A binder to this site on ClpS, the bacterial adapter protein of the ATP-dependent Clp protease, has to cover small hydrophobic patches on a largely helical surface crowded with charges and amides. Burying those patches is favorable, but any polar neighbor that loses its water needs a new partner. Here a nanobody takes on that problem. All the structures and effects on binding described below are computed predictions, not measurements.

The target sequence: MTVTVDLDTDIKVNEQIKDFVQEPGKYKVIFLNDDATPMDFVVEILVQVFKHSEKTAQELTMKIHKDGTAIVGLYSFEIAEQRSLEATKLARANGFPLQIQIEKE

The starting nanobody: QVQLVESGGGVVQPGRSLRLSCAASGSTSSIVFMGWYRQAPGKQRELVASIFSRGGSTNYADSVKGRFTISRDNSKNTMYLQMNSLKPEDTAVYYCYAFSLSEDDDGLIESDIYWGQGTQVTVSS

This is the structural model for those sequences.
């Protein structure tokens, strides 16, 4: 699976919920598997950007590989958006097509 | 703040080798990976190789696999690119690149991207 990343389009946002709506909702950050992004790179992103332990990052990476997707975090929209953006930047800087989506829980 | 200084470029004949160096200084503890990009005249910059600061995992463009080796000396904050079996197609300006991350007390993260000034590699007969 190959994912092309554009900063404006790589973070999918439920536009029915704007920042001024003060719902205490959480947002799922979802990693999608692809055939080009190395597993050890995904582990590093999960540790460095999403602050998981090495063990949890390895487990999540295996789940992404086996299941095609995994929820890697649950955050406020601001944090979900920012971490997804930074992870995407890091992936593209290495030439990897990693796709990250944000969905309301 | 990170400063990157490349060295080691030059003019060589096809089949020969060069070793590029990139010395990092400043706030280097926040660097999560470093790498090399190159840009030939009229073309877009392309990734050549990268290396993580932790663990040392490497990645290479297909066009250089088996010929180029990236490495890092953490004690000197210096990254190297050993370029063997050079071809005319490797002619380009080579840029060192570093990606750093920091986190504030609220859990917000901030990335910074640093580039060197570039070093010319020319492979010609």
């Amino acid at each position: 699976m190959t994912v092309t990343v554009d900063l404006d389009t790589d973070i999918k946002v439920n536009e029915q919920i704007k920042d001024f709506v003060q719902e205490p909702g959480k947002y799922k950050v979802i990693f999608l598997n692809d055939d080009a992004t190395p597993m050890d790179f995904v582990v590093e992103i999960l540790v460095q950007v999403f602050k998981h332990s090495e063990k949890t990052a390895q487990e999540l990476t295996m789940k992404i590989h086996k299941d095609g997707t995994a929820i890697v975090g649950l955050y406020s929209f601001e944090i979900a958006e920012q971490r997804s953006l930074e992870a995407t930047k890091l992936a593209r800087a290495n030439g990897f097509p990693l796709q990250i989506q944000i969905e309301k829980e | 703040q990170v400063q990157l200084v490349e060295s080691g470029g030059g003019v060589v004949q096809p089949g020969r080798s060069l070793r590029l160096s990139c010395a990092a200084s400043g706030s280097t503890s926040s660097i999560v990976f470093m790498g090399w990009y190159r840009q030939a005249p009229g073309k877009q910059r392309e990734l050549v190789a990268s290396i993580f600061s932790r663990g040392g995992s490497t990645n290479y463009a297909d066009s250089v696999k088996g010929r180029f080796t990236i490495s890092r000396d953490n004690s000197k904050n210096t990254m190297y690119l050993q370029m063997n079996s050079l071809k005319p197609e490797d002619t380009a300006v080579y840029y060192c690149y570093a990606f750093s991350l920091s986190e504030d007390d609220d859990g917000l993260i901030e990335s910074d991207i640093y580039w060197g000034q570039g070093t010319q590699v020319t492979v010609s007969s």

Residues are numbered sequentially along each chain, not by an antibody scheme. Every mutation is in the nanobody, and each mutant is made from and compared with the current lead, initially the starting design.

The first mutation, p.Asp106Gly, removes a CDR3 carboxylate that has no lasting contact with ClpS. Predicted binding is essentially unchanged, and the starting design stays. Glycine only grazes target Ile79, so neither residue appears to contribute much.

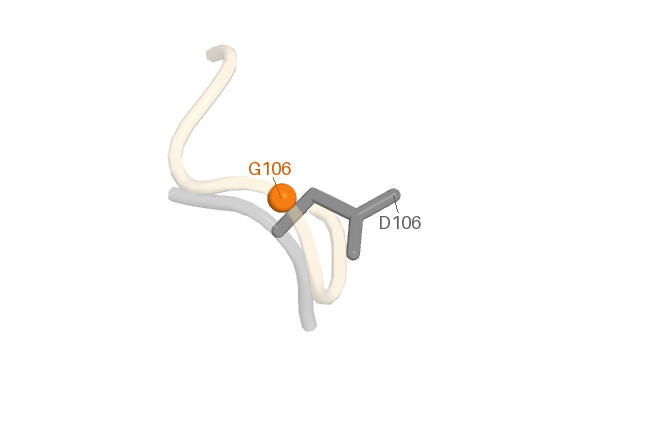
The p.Asp106Gly site, with no target residue near enough to draw; close-ups show old side chains in gray, new ones in orange and target residues in blue. In every panel, a dashed line is a polar contact in that particular model; some don't hold up in repeat predictions, and the text doesn't count them.

Nearby, p.Leu108Asn replaces a leucine lying against target Glu78, Ile79 and Gln82. The modelled interface improves, and this mutant becomes the current lead. Asparagine packs against Gln82 and hydrogen-bonds to it, while binder Leu101 gains contacts with target Val49 and Glu86. An amide probably suits this polar spot better than a hydrocarbon does.

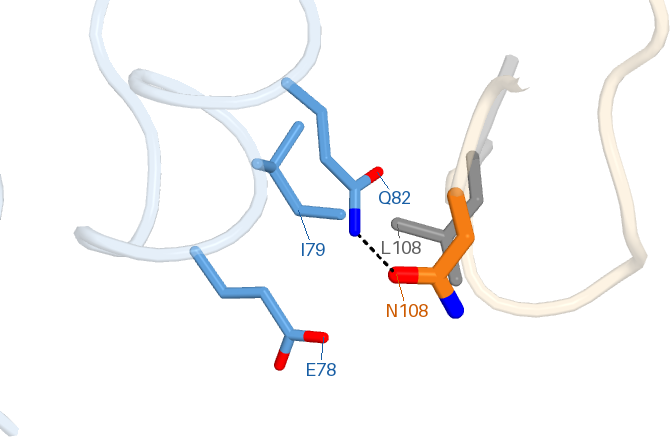
The p.Leu108Asn site with target Glu78, Ile79 and Gln82.

The pair p.Ser50Gln and p.Ile109Trp alters two loops. In CDR2, Ser50 hydrogen-bonds to target Asn94; in CDR3, Ile109 rests on target Gln82, Arg83 and Glu86 and makes a backbone hydrogen bond to Gln82. The mutant ranks far lower and is discarded. No reliable binding arrangement emerges. Both replacements are bulkier, so crowding is plausible, but neither can be singled out.

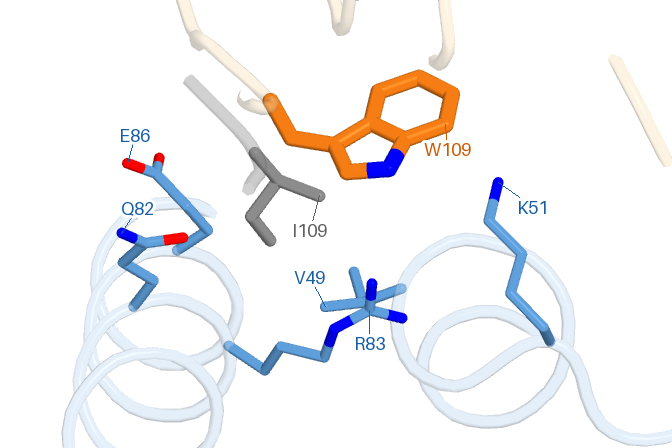
The p.Ile109Trp variant laid onto the earlier pose, with target Val49, Lys51, Gln82, Arg83 and Glu86.

With p.Ile109Leu, the same isoleucine gives way to its isomer. Predicted binding is reduced, so isoleucine stays. Leucine keeps the backbone bond and the contacts with target Arg83 and Glu86 but no longer packs against Gln82, suggesting that shape matters here as well as hydrophobicity.

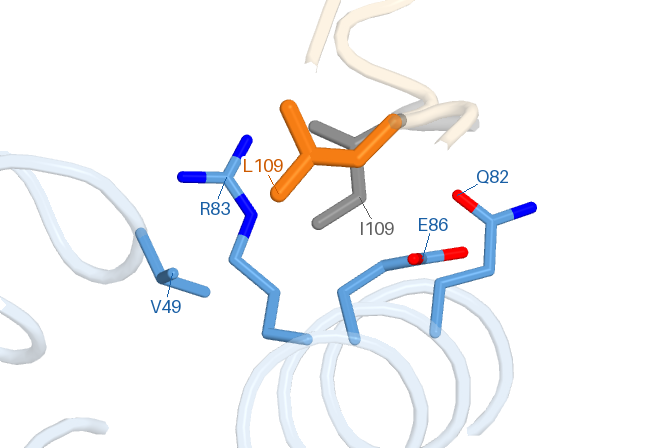
The p.Ile109Leu site with target Val49, Gln82, Arg83 and Glu86.

Next, p.Gly107Leu adds a side chain to a CDR3 residue whose backbone hydrogen-bonds to target Arg83. The mutant ranks about level and is not kept. The bond survives, and leucine reaches target Ile79 without evident benefit. The backbone probably does the useful work.

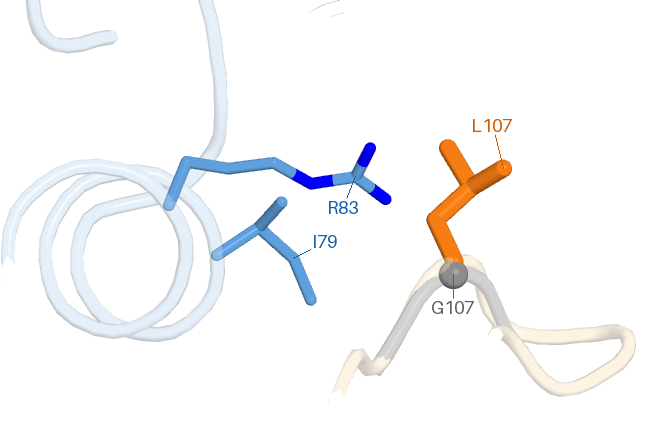
The p.Gly107Leu site with target Ile79 and Arg83.

In CDR2, p.Gly55Asp changes a glycine that just brushes target Glu44. Predicted binding holds roughly steady, and the current lead stands. Aspartate lies against Glu44, bringing two negative charges together; perhaps the added contact offsets the repulsion.

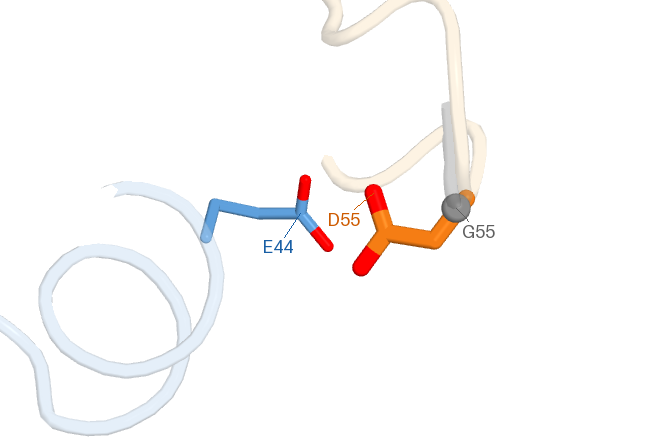
The p.Gly55Asp site with target Glu44.

Another mutant combines p.Ser57Gly, at a CDR2 serine in marginal contact with target Asp40 and Glu44, with p.Asn108Leu, which removes the amide bonded to target Gln82. It underperforms in silico and is dropped. Glycine skims Asp40, and leucine touches target Glu78 and Gln82 without the hydrogen bond. Undoing the earlier gain could explain the decline, leaving the glycine's effect unknown.

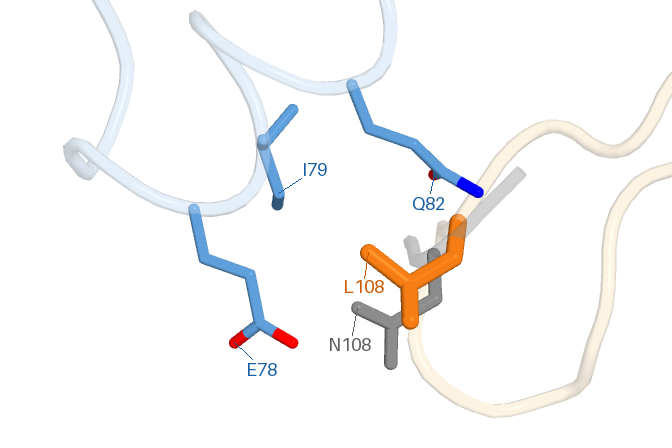
The p.Asn108Leu site with target Glu78, Ile79 and Gln82.

In CDR1, p.Phe33Tyr adds a hydroxyl to a ring resting on target Leu90 and Asn94. This mutant is expected to be a weaker binder and is set aside. Tyrosine keeps both contacts, and both it and binder Asn59 gain hydrogen bonds to Asn94. These contacts do not explain the loss, a reminder that extra hydrogen bonds guarantee nothing.

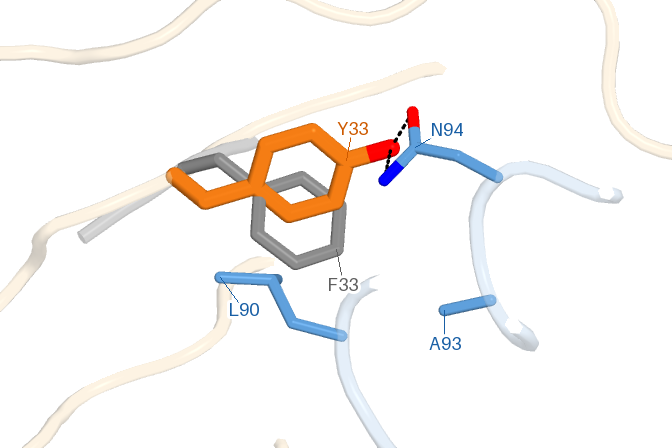
The p.Phe33Tyr site with target Leu90, Ala93 and Asn94.

Together, p.Phe33Ser and p.Gly55Ser take that ring away from target Leu90 and Asn94 and replace the glycine beside target Glu44. Predicted binding is improved, and both serines enter the current lead. Ser33 hydrogen-bonds to Asn94, and Ser55 to Glu44. Small hydroxyl side chains may satisfy these polar partners without crowding them, though the credit cannot be divided between the two.

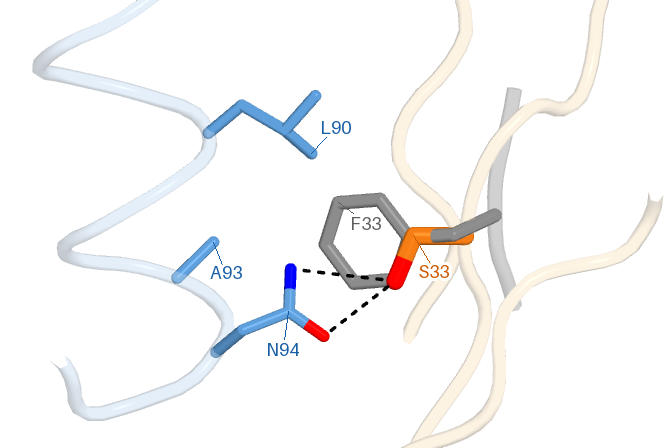
The p.Phe33Ser site with target Leu90, Ala93 and Asn94.

The mutation p.Leu101Gln puts an amide where a CDR3 leucine meets target Val49 and Glu86. The modelled interface deteriorates sharply, and leucine is retained. Glutamine makes only glancing contact with target Gln48, Val49 and Glu86, and binder Asn59 loses its bond to the backbone of target Asn94. Nonpolar packing here may help seat the wider interface.

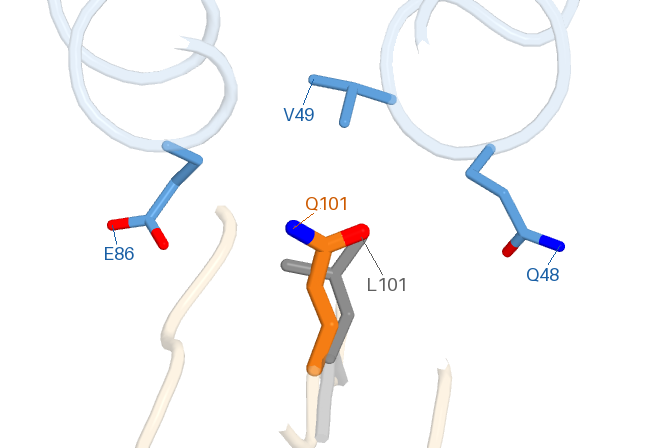
The p.Leu101Gln site with target Gln48, Val49 and Glu86.

With p.Ile109Phe, an aromatic ring replaces the isoleucine on target Gln82, Arg83 and Glu86. The mutant ranks lower and is not adopted. Phenylalanine extends to target Val49 and Lys51 but stops packing against Gln82, and binder Asn108 loses its hold on that glutamine too. As with leucine, poorer contact with Gln82 is a likely cost.

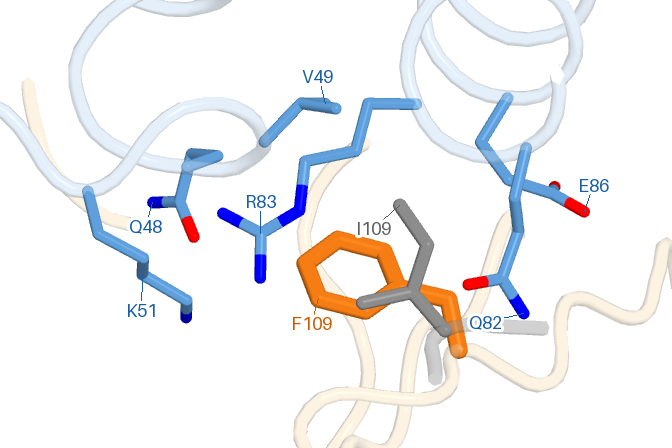
The p.Ile109Phe site with target Gln48, Val49, Lys51, Gln82, Arg83 and Glu86.

Back in CDR1, p.Val32Asn changes a valine that touches target Gln48 and Leu90. Predicted binding is greatly reduced, so valine remains. The complex cannot be modelled with confidence, but a polar amide would plausibly be a poor cover for Leu90.

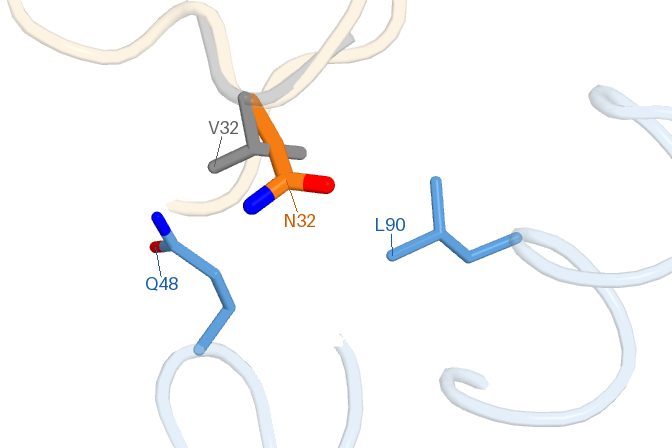
The p.Val32Asn variant laid onto the earlier pose, with target Gln48 and Leu90.

In CDR2, p.Phe52Met replaces a ring contacting target Phe41, Glu44, Leu90 and Asn94. The mutant outperforms the current lead in silico and takes its place. Methionine keeps only Phe41 and Glu44, while binder Ser50 now packs against Asn94 and binder Ser55 against Glu44. A slimmer, flexible hydrophobe may let its neighbors settle closer.

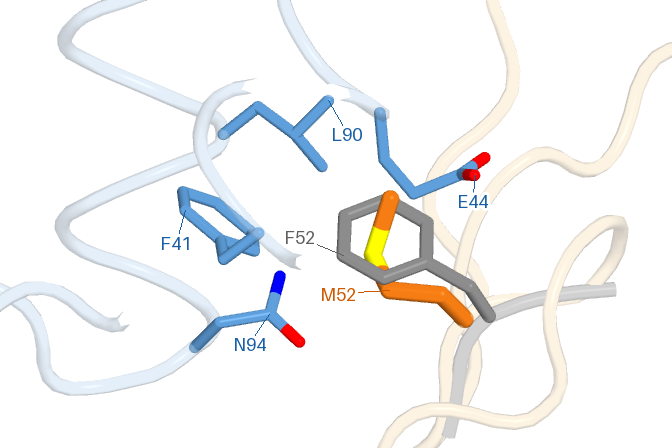
The p.Phe52Met site with target Phe41, Glu44, Leu90 and Asn94.

The mutations p.Asn59Ser and p.Phe99Met arrive together. In CDR2, Asn59 bonds to the backbone of target Asn94 and touches target Phe96; in CDR3, Phe99 covers target Lys89 and Leu90. The mutant is expected to be a much weaker binder and is rejected. Both replacements keep their packing partners, but serine misses the hydrogen bond, and binder Leu101 shifts from target Val49 and Glu86 to Gln48. Either mutation, or both, could be responsible.

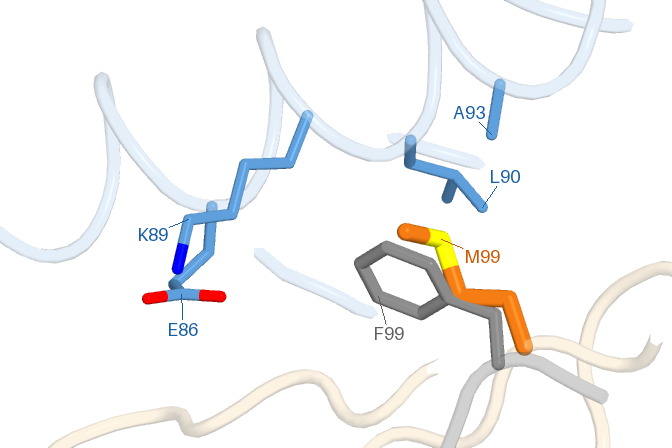
The p.Phe99Met site with target Glu86, Lys89, Leu90 and Ala93.

With p.Asn108Lys, a long cation replaces the amide bonded to target Gln82. The modelled interface deteriorates, and asparagine stays. Lysine forms a salt bridge with target Glu78 but gives up the Gln82 hydrogen bond, while binder Ile109 loses its packing on Gln82 and binder Leu101 shifts as before. The ion pair apparently cannot repay those losses.

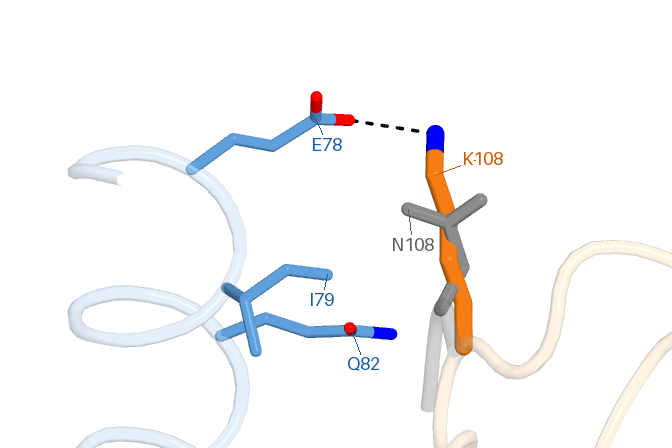
The p.Asn108Lys site with target Glu78, Ile79 and Gln82.

Combining p.Ser33Phe and p.Asn108Leu restores two starting residues in place of those hydrogen-bonded to target Asn94 and Gln82. Predicted binding falls steeply, and neither is kept. Phenylalanine now lies on target Phe41, Glu44 and Leu90, and leucine on target Glu78, Ile79 and Gln82. Both hydrogen bonds vanish, as does the packing gained by binder Ser50 and Ser55, so several losses may add up.

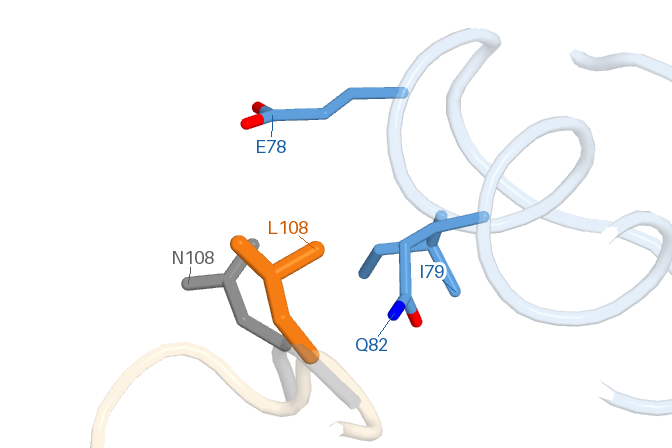
The p.Asn108Leu site in this double mutant, with target Glu78, Ile79 and Gln82.

The pair p.Ser33Leu and p.Asn108Arg replaces the same partners of target Asn94 and Gln82. It underperforms by a wide margin in silico and is dropped. Leucine contacts target Leu90, Ala93 and Asn94, while arginine touches Gln82 and forms a salt bridge with target Glu78. The missing hydrogen bonds and another shift of binder Leu101 probably contribute, though each mutation's share is unknown.

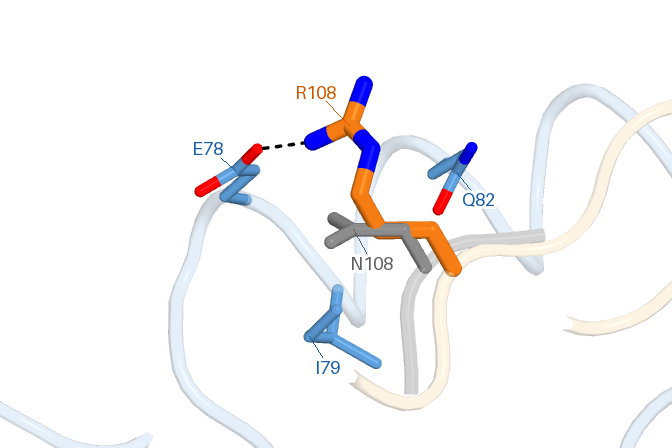
The p.Asn108Arg site with target Glu78, Ile79 and Gln82.

The best design overall carries p.Phe33Ser, p.Phe52Met, p.Gly55Ser and p.Leu108Asn. It ranks far higher than the start, and its interface is predicted with confidence.

Its sequence: QVQLVESGGGVVQPGRSLRLSCAASGSTSSIVSMGWYRQAPGKQRELVASIMSRSGSTNYADSVKGRFTISRDNSKNTMYLQMNSLKPEDTAVYYCYAFSLSEDDDGNIESDIYWGQGTQVTVSS

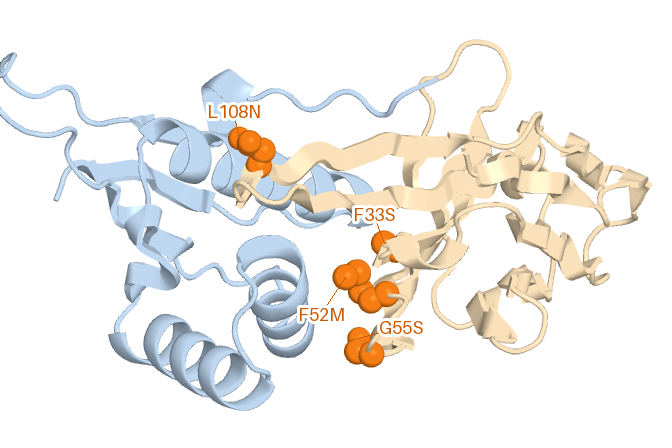
The final complex, with ClpS in pale blue, the nanobody in pale orange and side chains that differ from the start as orange spheres.

Against this face of ClpS, the predictions favor modestly sized hydrophobes: binder Val32 on target Leu90, Met52 on target Phe41, Leu101 on target Val49, and Ile109 across target Gln82, Arg83 and Glu86. Beside them, they favor short, neutral polar side chains, most clearly binder Asn108 for target Gln82. Binder Ser33, Ser50 and Asn59 fit that pattern around target Asn94, though their support comes from double mutants. Salt bridges from binder Arg54 to target Glu44 and Glu54, and from binder Glu103 to target Lys51 and Arg83, also feature in the modelled interface but are untested.

The predictions argue against polar amides at binder positions 32 and 101, leucine or aromatic rings at 109, leucine or long cations at 108 and, more tentatively, bulk at 33. They tend to reward a side chain that lets its neighbors keep their contacts over one that simply reaches more of the target.